The target is the UPF0102 protein DCR65_00525 from Gammaproteobacteria.

Target sequence: MTRHVEPPAPPADQRHARGRAAEQAALTAAESAGFSLVARNYRCRRGEIDLILTDQGVLVFVEVRYRSHPAFGDGAASITATKRRRIIAAATHFLGTCYRRTLPPCRFDVVSVSPPNYRVDWIRNAFGLDF

Starting antibody Fv, numbered sequentially along each chain: VH: QVQLVQSGAEVKKPGSSVKVSCKASGGTLSDYYIHWVRQAPGQGLEWMGGIFFEEGITDYNQRFKGRVTITADESTSTAYMELSSLRSEDTAVYYCARSAVPFWWLGPLEYWGQGTLVTVSS VL: DIVMTQTPLSLSVTPGQPASISCRSSQSLPKSAGNILLHWYLQKPGQSPQLLIYFVSKRASGVPDRFSGSGSGTDFTLKISRVEAEDVGVYYCMQQQENPSTFGQGTKLEIK

Backbone model:
């Protein structure tokens, strides 16, 4: 008989603390690489973006994920179509609000943060409009 | 398969207004940007503006300077374009088109309505 | 406004021969969100426009592989490797980099 052993989910406050710490680790790495912060936790009705940064004049929309296991090689593939649509919707709202629908140079990045010590794995151009 | 069905041809007098409808069947408009494009007889295509249904966000070609109002009725999956203060040079076929990319206002125009001829004459 | 200039404005081609249509933008069209927002449409006689090529080089669903697009910066090209009778119509390029979105003036393709 095969048993599925599910570890207990961390308490809700612990998951929020990990999420905040992961976002901070991503931001710290970005600032060390010369990026500038534009916004964090940008939300609209249809979606949200964890970080909005600039990198030498390029607007960067960043999804930050905390992973319990350090997994490489499929970071972009682990973002579902639904998640991508929500990120795109939030980026659309941000651009419409701040840029009058002029499309600046921009990209979508994914950051995986994992143990030990909130290791940051940054995937540039993780997805685009041509899913 | 999404189909965009527009309201029928209209004949209008100068100075009046026209409101063209664009209704989706076989799909949804609520997650998409809807564009309006016109074509005067024997002429090329001219982008007029568009609307993102969910947010009600609109963009307009400044050339029309407040004469165009684009709206949406999410309950009926219908977009509307109203052009006021009509002139003879507004005689054209008016098209609606849906963006190919959900949640993004700047994607290719994948599905086009059949067009609505608006004739402005005295 | 970004002006899109097509050449030639009219093209008469023997069936089976290649055709090439140029589209030049008045400003460079940079890559944004992974793509250059330059598209091609075909309007067959008496029909609505139809999407042919998007993001410079990607073929829309159902478009034959004899159609291809290329380009960057200010210069973009649509090629038809072997023109067929069903290819008759007016070809338009379109940019969406800046509001207002603008189209080229069109290239009419006819069969000799």
């Amino acid at each position: 008989m095969t048993r599925h052993v599910e570890p207990p989910a961390p308490p809700a406050d612990q998951r929020h603390a990990r999420g905040r710490a992961a976002e901070q680790a991503a931001l710290t790495a970005a600032e060390s690489a010369g990026f500038s912060l534009v916004a964090r936790n940008y939300r609209c009705r249809r979606g949200e973006i964890d970080l909005i940064l600039t990198d030498q004049g390029v607007l960067v929309f960043v999804e930050v994920r905390y992973r319990s296991h350090p997994a490489f090689g499929d970071g972009a593939a682990s973002i579902t179509a639904t998640k991508r649509r929500r990120i795109i919707a939030a980026a659309t709202h941000f651009l419409g609000t701040c840029y009058r629908r002029t499309l600046p140079p921009c990209r979508f990045d994914v950051v995986s943060v994992s143990p030990p010590n909130y290791r940051v794995d940054w995937i540039r151009n993780a997805f685009g409009l041509d899913f | 398969q999404v189909q965009l069905v527009q309201s029928g041809a209209e004949v209008k007098k100068p100075g009046s207004s026209v409101k063209v409808s664009c209704k989706a069947s076989g799909g949804t408009l609520s997650d998409y940007y809807i564009h309006w494009v016109r074509q005067a007889p024997g002429q090329g295509l001219e982008w007029m503006g568009g609307i993102f249904f969910e947010e009600g966000i609109t963009d307009y070609n400044q050339r029309f300077k407040g004469r165009v109002t684009i709206t949406a009725d999410e309950s009926t999956s219908t977009a509307y374009m109203e052009l006021s203060s009509l002139r003879s040079e507004d005689t054209a076929v008016y098209y609606c088109a849906r963006s190919a990319v959900p949640f993004w206002w700047l994607g290719p125009l994948e599905y086009w309505g059949q067009g609505t001829l608006v004739t402005v004459s005295s | 406004d970004i002006v899109m200039t097509q050449t030639p404005l009219s093209l008469s081609v023997t069936p089976g021969q290649p055709a090439s249509i140029s589209c030049r933008s008045s400003q460079s069209l940079p890559k944004s969100a992974g793509n250059i927002l330059l598209h091609w449409y075909l309007q067959k006689p008496g029909q609505s426009p139809q999407l042919l090529i998007y993001f410079v080089s990607k073929r829309a669903s159902g478009v034959p592989d004899r159609f291809s697009g290329s380009g960057s910066g200010t210069d973009f090209t649509l090629k038809i490797s072997r023109v067929e009778a069903e290819d008759v119509g007016v070809y338009y390029c379109m940019q969406q980099q800046e509001n207002p979105s603008t189209f080229g003036q069109g290239t009419k393709l006819e069969i000799k």

Every structure and binding outcome here comes from prediction, and none has been measured.

## Design 1: light K31E

Light K31E, in CDR-L1, scores level with its parent, the starting antibody. The lysine only grazes target P105 and C106, and the glutamate finds no lasting partner, which may be why the charge reversal matters so little. Elsewhere, CDR-H3 gains packing against target F131 while CDR-L2 loses packing against target D130. The parent stays.

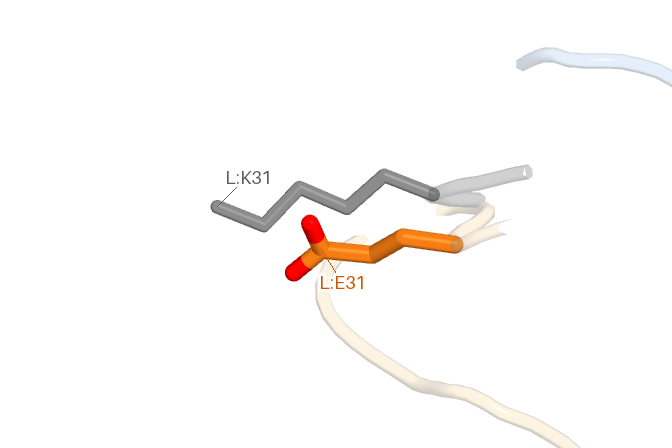
Light K31E, with the old side chain gray and the new one orange; target residues, blue in the close-ups, are here too distant to be drawn. Here and below, any dashes link polar atoms that lie close in one sampled model; a bond that most other predictions lack is treated as absent in the text.

## Design 2: heavy F103R

The CDR-H3 mutation heavy F103R is predicted to impair binding severely. The phenylalanine lies against target R46, R85 and A89, and its backbone hydrogen-bonds to target T92. The mutant cannot be placed reliably on the target, plausibly because a positive charge replaces an aromatic ring beside two arginines. It is discarded.

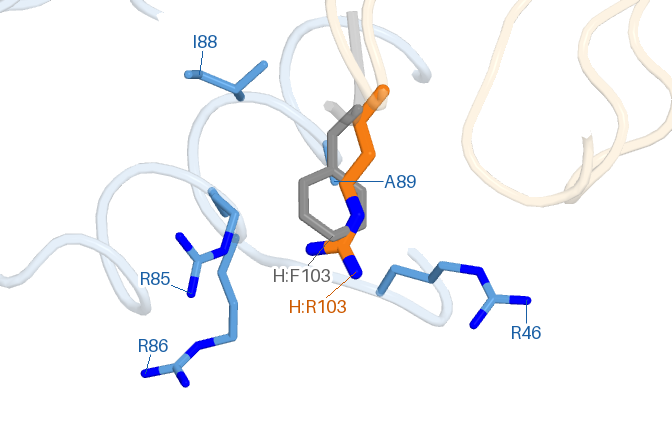
Heavy F103R, with target R46, R85, R86, I88 and A89.

## Design 3: heavy P102L and W105P

Together, heavy P102L and W105P in CDR-H3 score below the parent and are set aside. Heavy P102 brushes target R85 and I88, while heavy W105 rests on target T92; the double mutant has no dependable pose. Moving a proline could reshape the loop, but this design cannot assign the loss to either mutation.

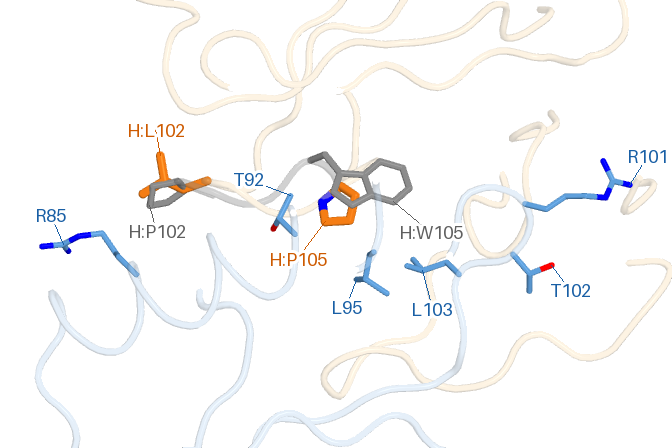
Heavy P102L and W105P, with target R85, T92, L95 and R101 to L103.

## Design 4: heavy W105Q

Heavy W105Q scores far below the parent and is dropped. Glutamine replaces the broad ring lying on target T92 with a flexible, polar amide, and no convincing complex emerges. The tryptophan's bulk probably supports the interface, the loop's shape, or both.

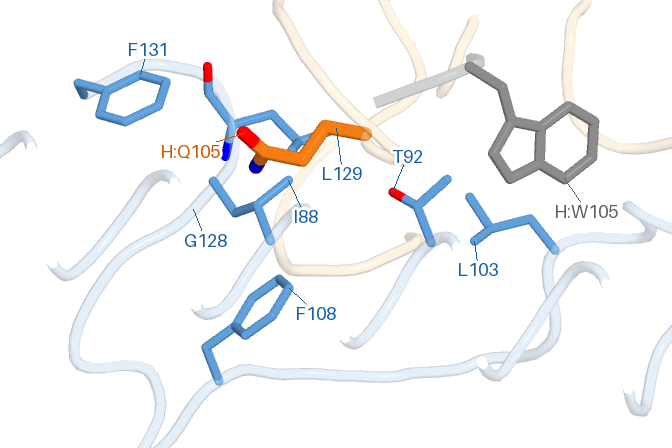
Heavy W105Q laid onto the parent's pose, with target residues including I88, T92, L103 and L129.

## Design 5: light A33G

With light A33G in CDR-L1, predicted binding is essentially unchanged. Glycine keeps the main-chain hydrogen bond with target C106 but gives up alanine's packing against target F108 and L129. The methyl group seems dispensable, although new CDR-H3 contacts with target G96 and F131, and lost CDR-L2 packing against target D130, complicate that reading. The parent is retained.

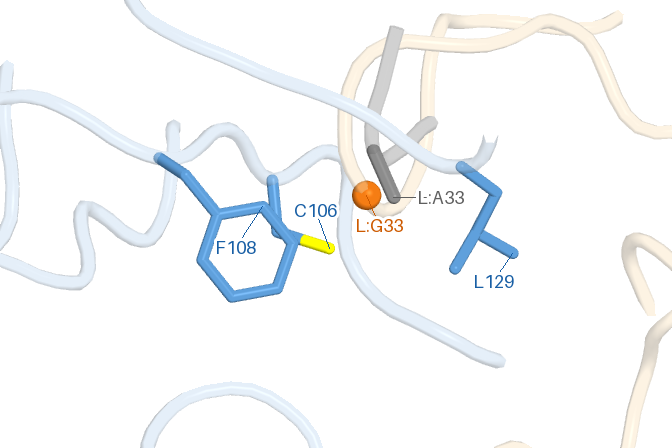
Light A33G, with target C106, F108 and L129.

## Design 6: heavy W105F

Heavy W105F is predicted to impair binding. Where tryptophan meets target T92, phenylalanine settles against target L95 and L103, and CDR-L2 again loses packing against target D130. The penalty is milder than with glutamine, suggesting that a smaller aromatic ring replaces part of what the indole provides. Tryptophan stays.

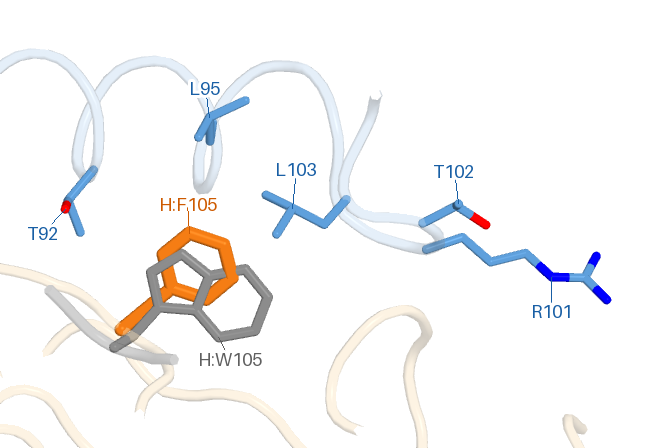
Heavy W105F, with target T92, L95 and R101 to L103.

## Design 7: light K58N

In CDR-L2, light K58N scores below the parent and is not kept. The lysine lies against target D130 and forms a salt bridge with it; the asparagine mutant's placement is uncertain. Designs 1 and 5 lose this packing without penalty, so the missing positive charge is the likelier cause.

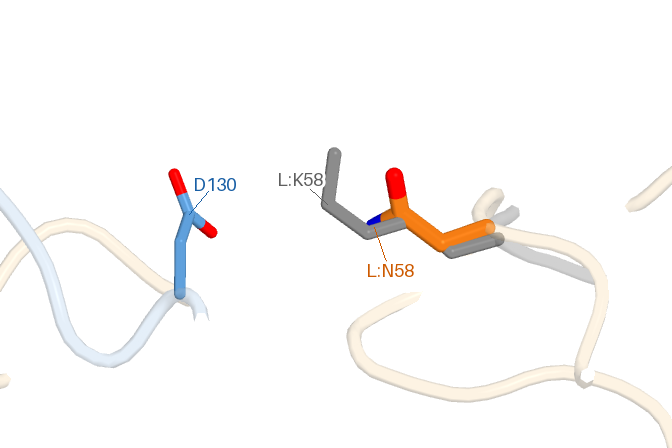
Light K58N, with target D130.

## Design 8: light G34N

Light G34N, in CDR-L1, is predicted to improve binding. Glycine only skims target C106, whereas asparagine also reaches toward target N125, F127 and G128. A polar amide may suit this loop, but such faint contacts do not fully explain the gain. This design becomes the parent.

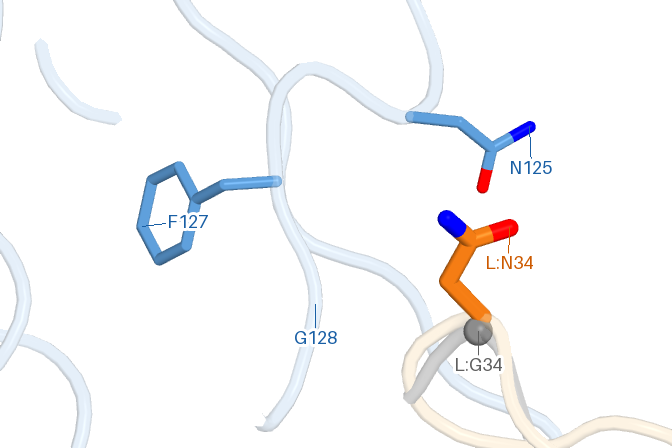
Light G34N, with target N125, F127 and G128.

## Design 9: heavy P102L

On its own, heavy P102L scores above the parent and is carried forward. Leucine turns proline's glancing approach to target I88 and F131 into hydrophobic packing. Light S32 and A33 also gain hydrogen bonds to the target backbone at C106 and L129, respectively. These gains apparently outweigh the contacts that heavy E54 and F103 lose with target R46, including a salt bridge. W105P now looks the likelier liability in design 3, although the parents differ.

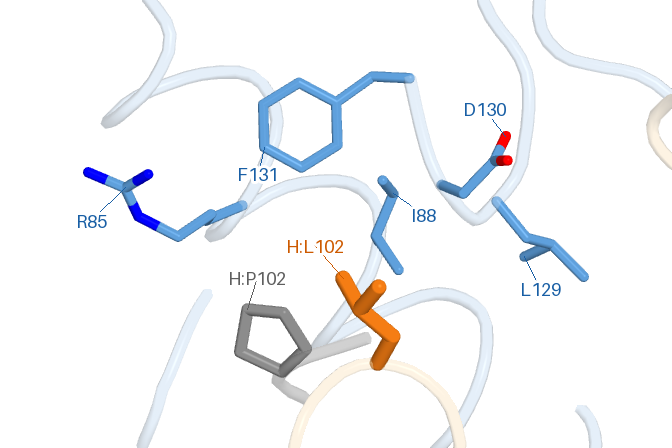
Heavy P102L, with target R85, I88 and L129 to F131.

## Design 10: heavy I57Y and light Q97L

Pairing heavy I57Y in CDR-H2 with light Q97L in CDR-L3 leaves predicted binding about the same. Isoleucine's packing against target R100 gives way to tyrosine's marginal contact with target T97 and R100. Light L97 loses glutamine's side-chain hydrogen bond to the backbone of target L103 but keeps the main-chain one. Both mutations may be tolerated, or their effects may cancel. Neither is adopted.

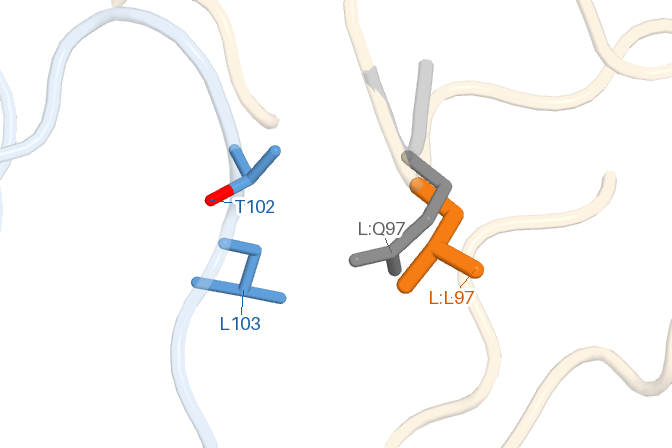
Light Q97L, with target T102 and L103.

## Design 11: light S32N and E98R

Light S32N in CDR-L1, combined with light E98R in CDR-L3, scores below the parent. Asparagine preserves serine's hydrogen bonds to the backbone of target P104 and C106 and adds packing against target P105 and C106. Arginine hydrogen-bonds to target T102, which glutamate hardly reaches. Although light A33 loses its packing against target C106, the contacts offer no clear explanation. The parent stands.

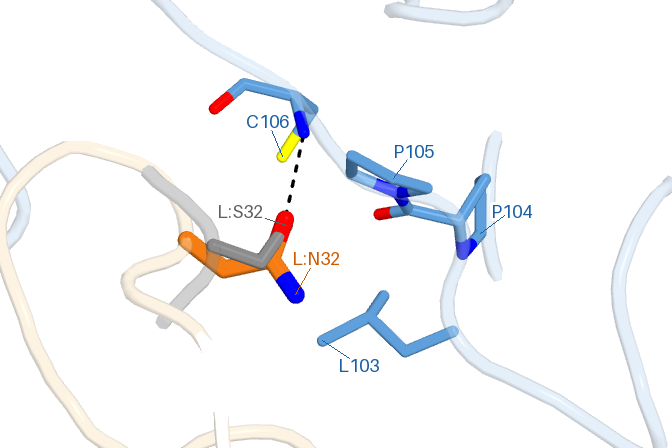
Light S32N, with target L103 to C106.

## Design 12: light A33K

Light A33K is predicted to impair binding greatly and is rejected. The alanine nestles against target C106, F108 and L129, with main-chain hydrogen bonds to the first and last of these. Lysine yields no trustworthy pose, presumably because burying a long, charged side chain in this nonpolar site is costly.

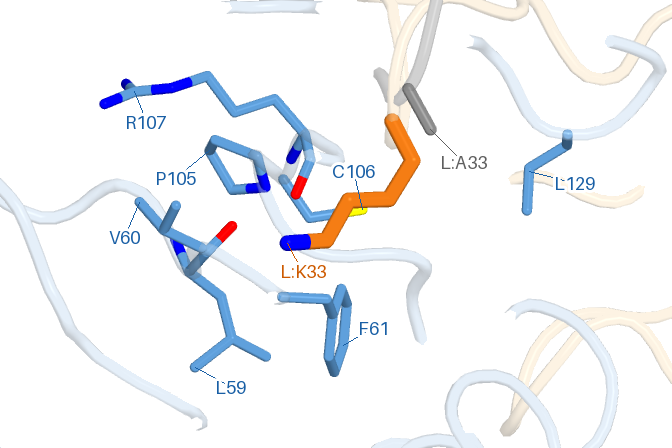
Light A33K laid onto the parent's pose, with target residues including F61, C106, R107 and L129.

## Design 13: heavy D31Y and W105S

The design carrying heavy D31Y in CDR-H1 and heavy W105S scores far below the parent. The aspartate forms salt bridges with target R45 and R46, and the tryptophan now leans on target R100 and T102. With both the charge and the ring gone, the complex cannot be modelled with confidence. Either loss could contribute, and both mutations are dropped.

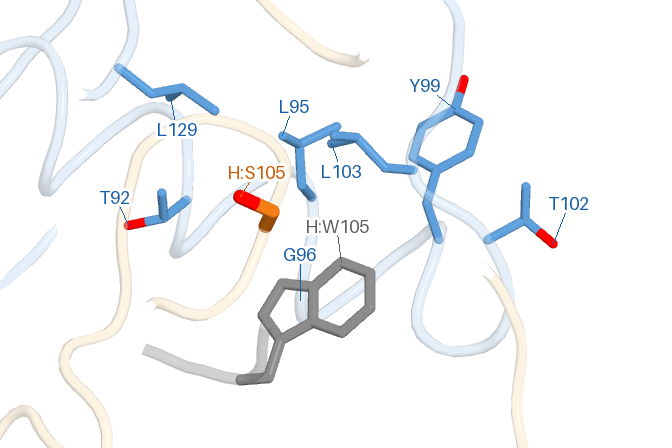
Heavy W105S laid onto the parent's pose, with target residues including T92, L95, T102 and L103.

## Design 14: light A33W

Light A33W scores below the parent. Tryptophan keeps alanine's packing partners and adds target F61, L95 and R107, but the main-chain hydrogen bond with target L129 disappears. The ring may suit these nonpolar surroundings better than lysine does while still displacing the backbone. Alanine remains.

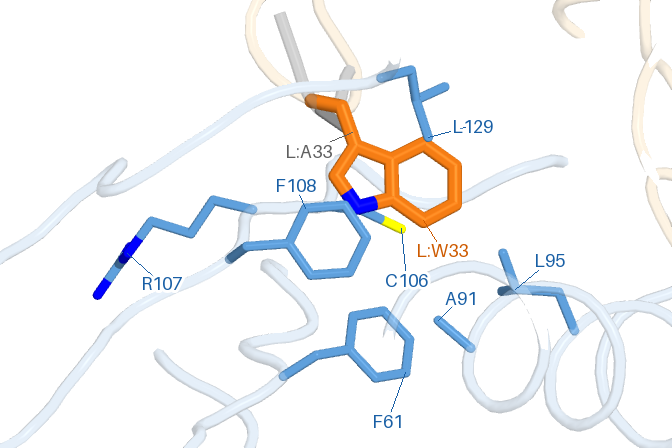
Light A33W, with target residues including F61, L95, C106, F108 and L129.

## Design 15: heavy F52W and light N99L

Heavy F52W in CDR-H2 and light N99L in CDR-L3 are jointly predicted to improve binding. Phenylalanine has no stable target contact, whereas the larger tryptophan reaches helical H93 and G96 of the target. Leucine loses asparagine's packing against target R101 but retains the main-chain hydrogen bond. Heavy L102 gains a backbone hydrogen bond to target T92, and heavy F103 gains contact with target C44 and R46. Better coverage of the helix is a plausible cause, but neither mutation is tested alone. Both are kept.

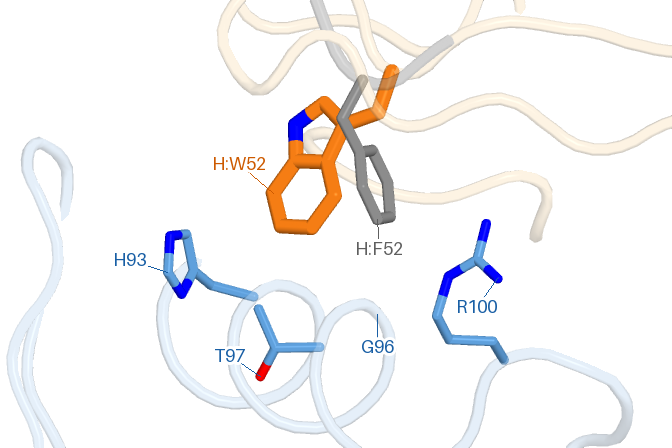
Heavy F52W, with target H93, G96, T97 and R100.

## The final design and the target's preferences

Design 15 is the best overall, carrying heavy F52W and P102L with light G34N and N99L. It scores far above the starting antibody, and its interface is predicted with moderate confidence.

Final sequence: VH: QVQLVQSGAEVKKPGSSVKVSCKASGGTLSDYYIHWVRQAPGQGLEWMGGIWFEEGITDYNQRFKGRVTITADESTSTAYMELSSLRSEDTAVYYCARSAVLFWWLGPLEYWGQGTLVTVSS VL: DIVMTQTPLSLSVTPGQPASISCRSSQSLPKSANNILLHWYLQKPGQSPQLLIYFVSKRASGVPDRFSGSGSGTDFTLKISRVEAEDVGVYYCMQQQELPSTFGQGTKLEIK

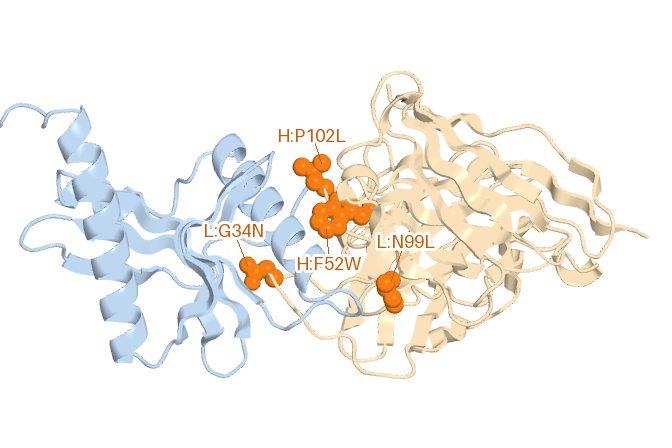
The final complex, with the target pale blue, the binder pale orange and side chains that differ from the start as orange spheres.

The predictions favor a large, hydrophobic CDR-H3 surface. Leucine is preferred to proline at heavy 102, phenylalanine to arginine at heavy 103, and tryptophan to every replacement tried at heavy 105. Heavy W104, never varied, covers target L95, G96 and L103. Heavy W52 extends the contact along the helix and is favored in combination with light L99.

In the light chain, the models favor close backbone pairing. Light 33 is best kept small where it meets target C106 and L129, with asparagine beside it at light 34. Light S32, Q97 and L99 supply further hydrogen bonds to the target's main chain between R101 and C106.

Complementary charges complete the modelled interface: heavy D31, E54 and D59 face target arginines, and lysine is favored over asparagine at light 58, although its early salt bridge to target D130 is absent from the final model. The predictions argue against positive charge at heavy 103 or light 33, a smaller side chain at heavy 105, and bulk that adds packing at the expense of a backbone hydrogen bond.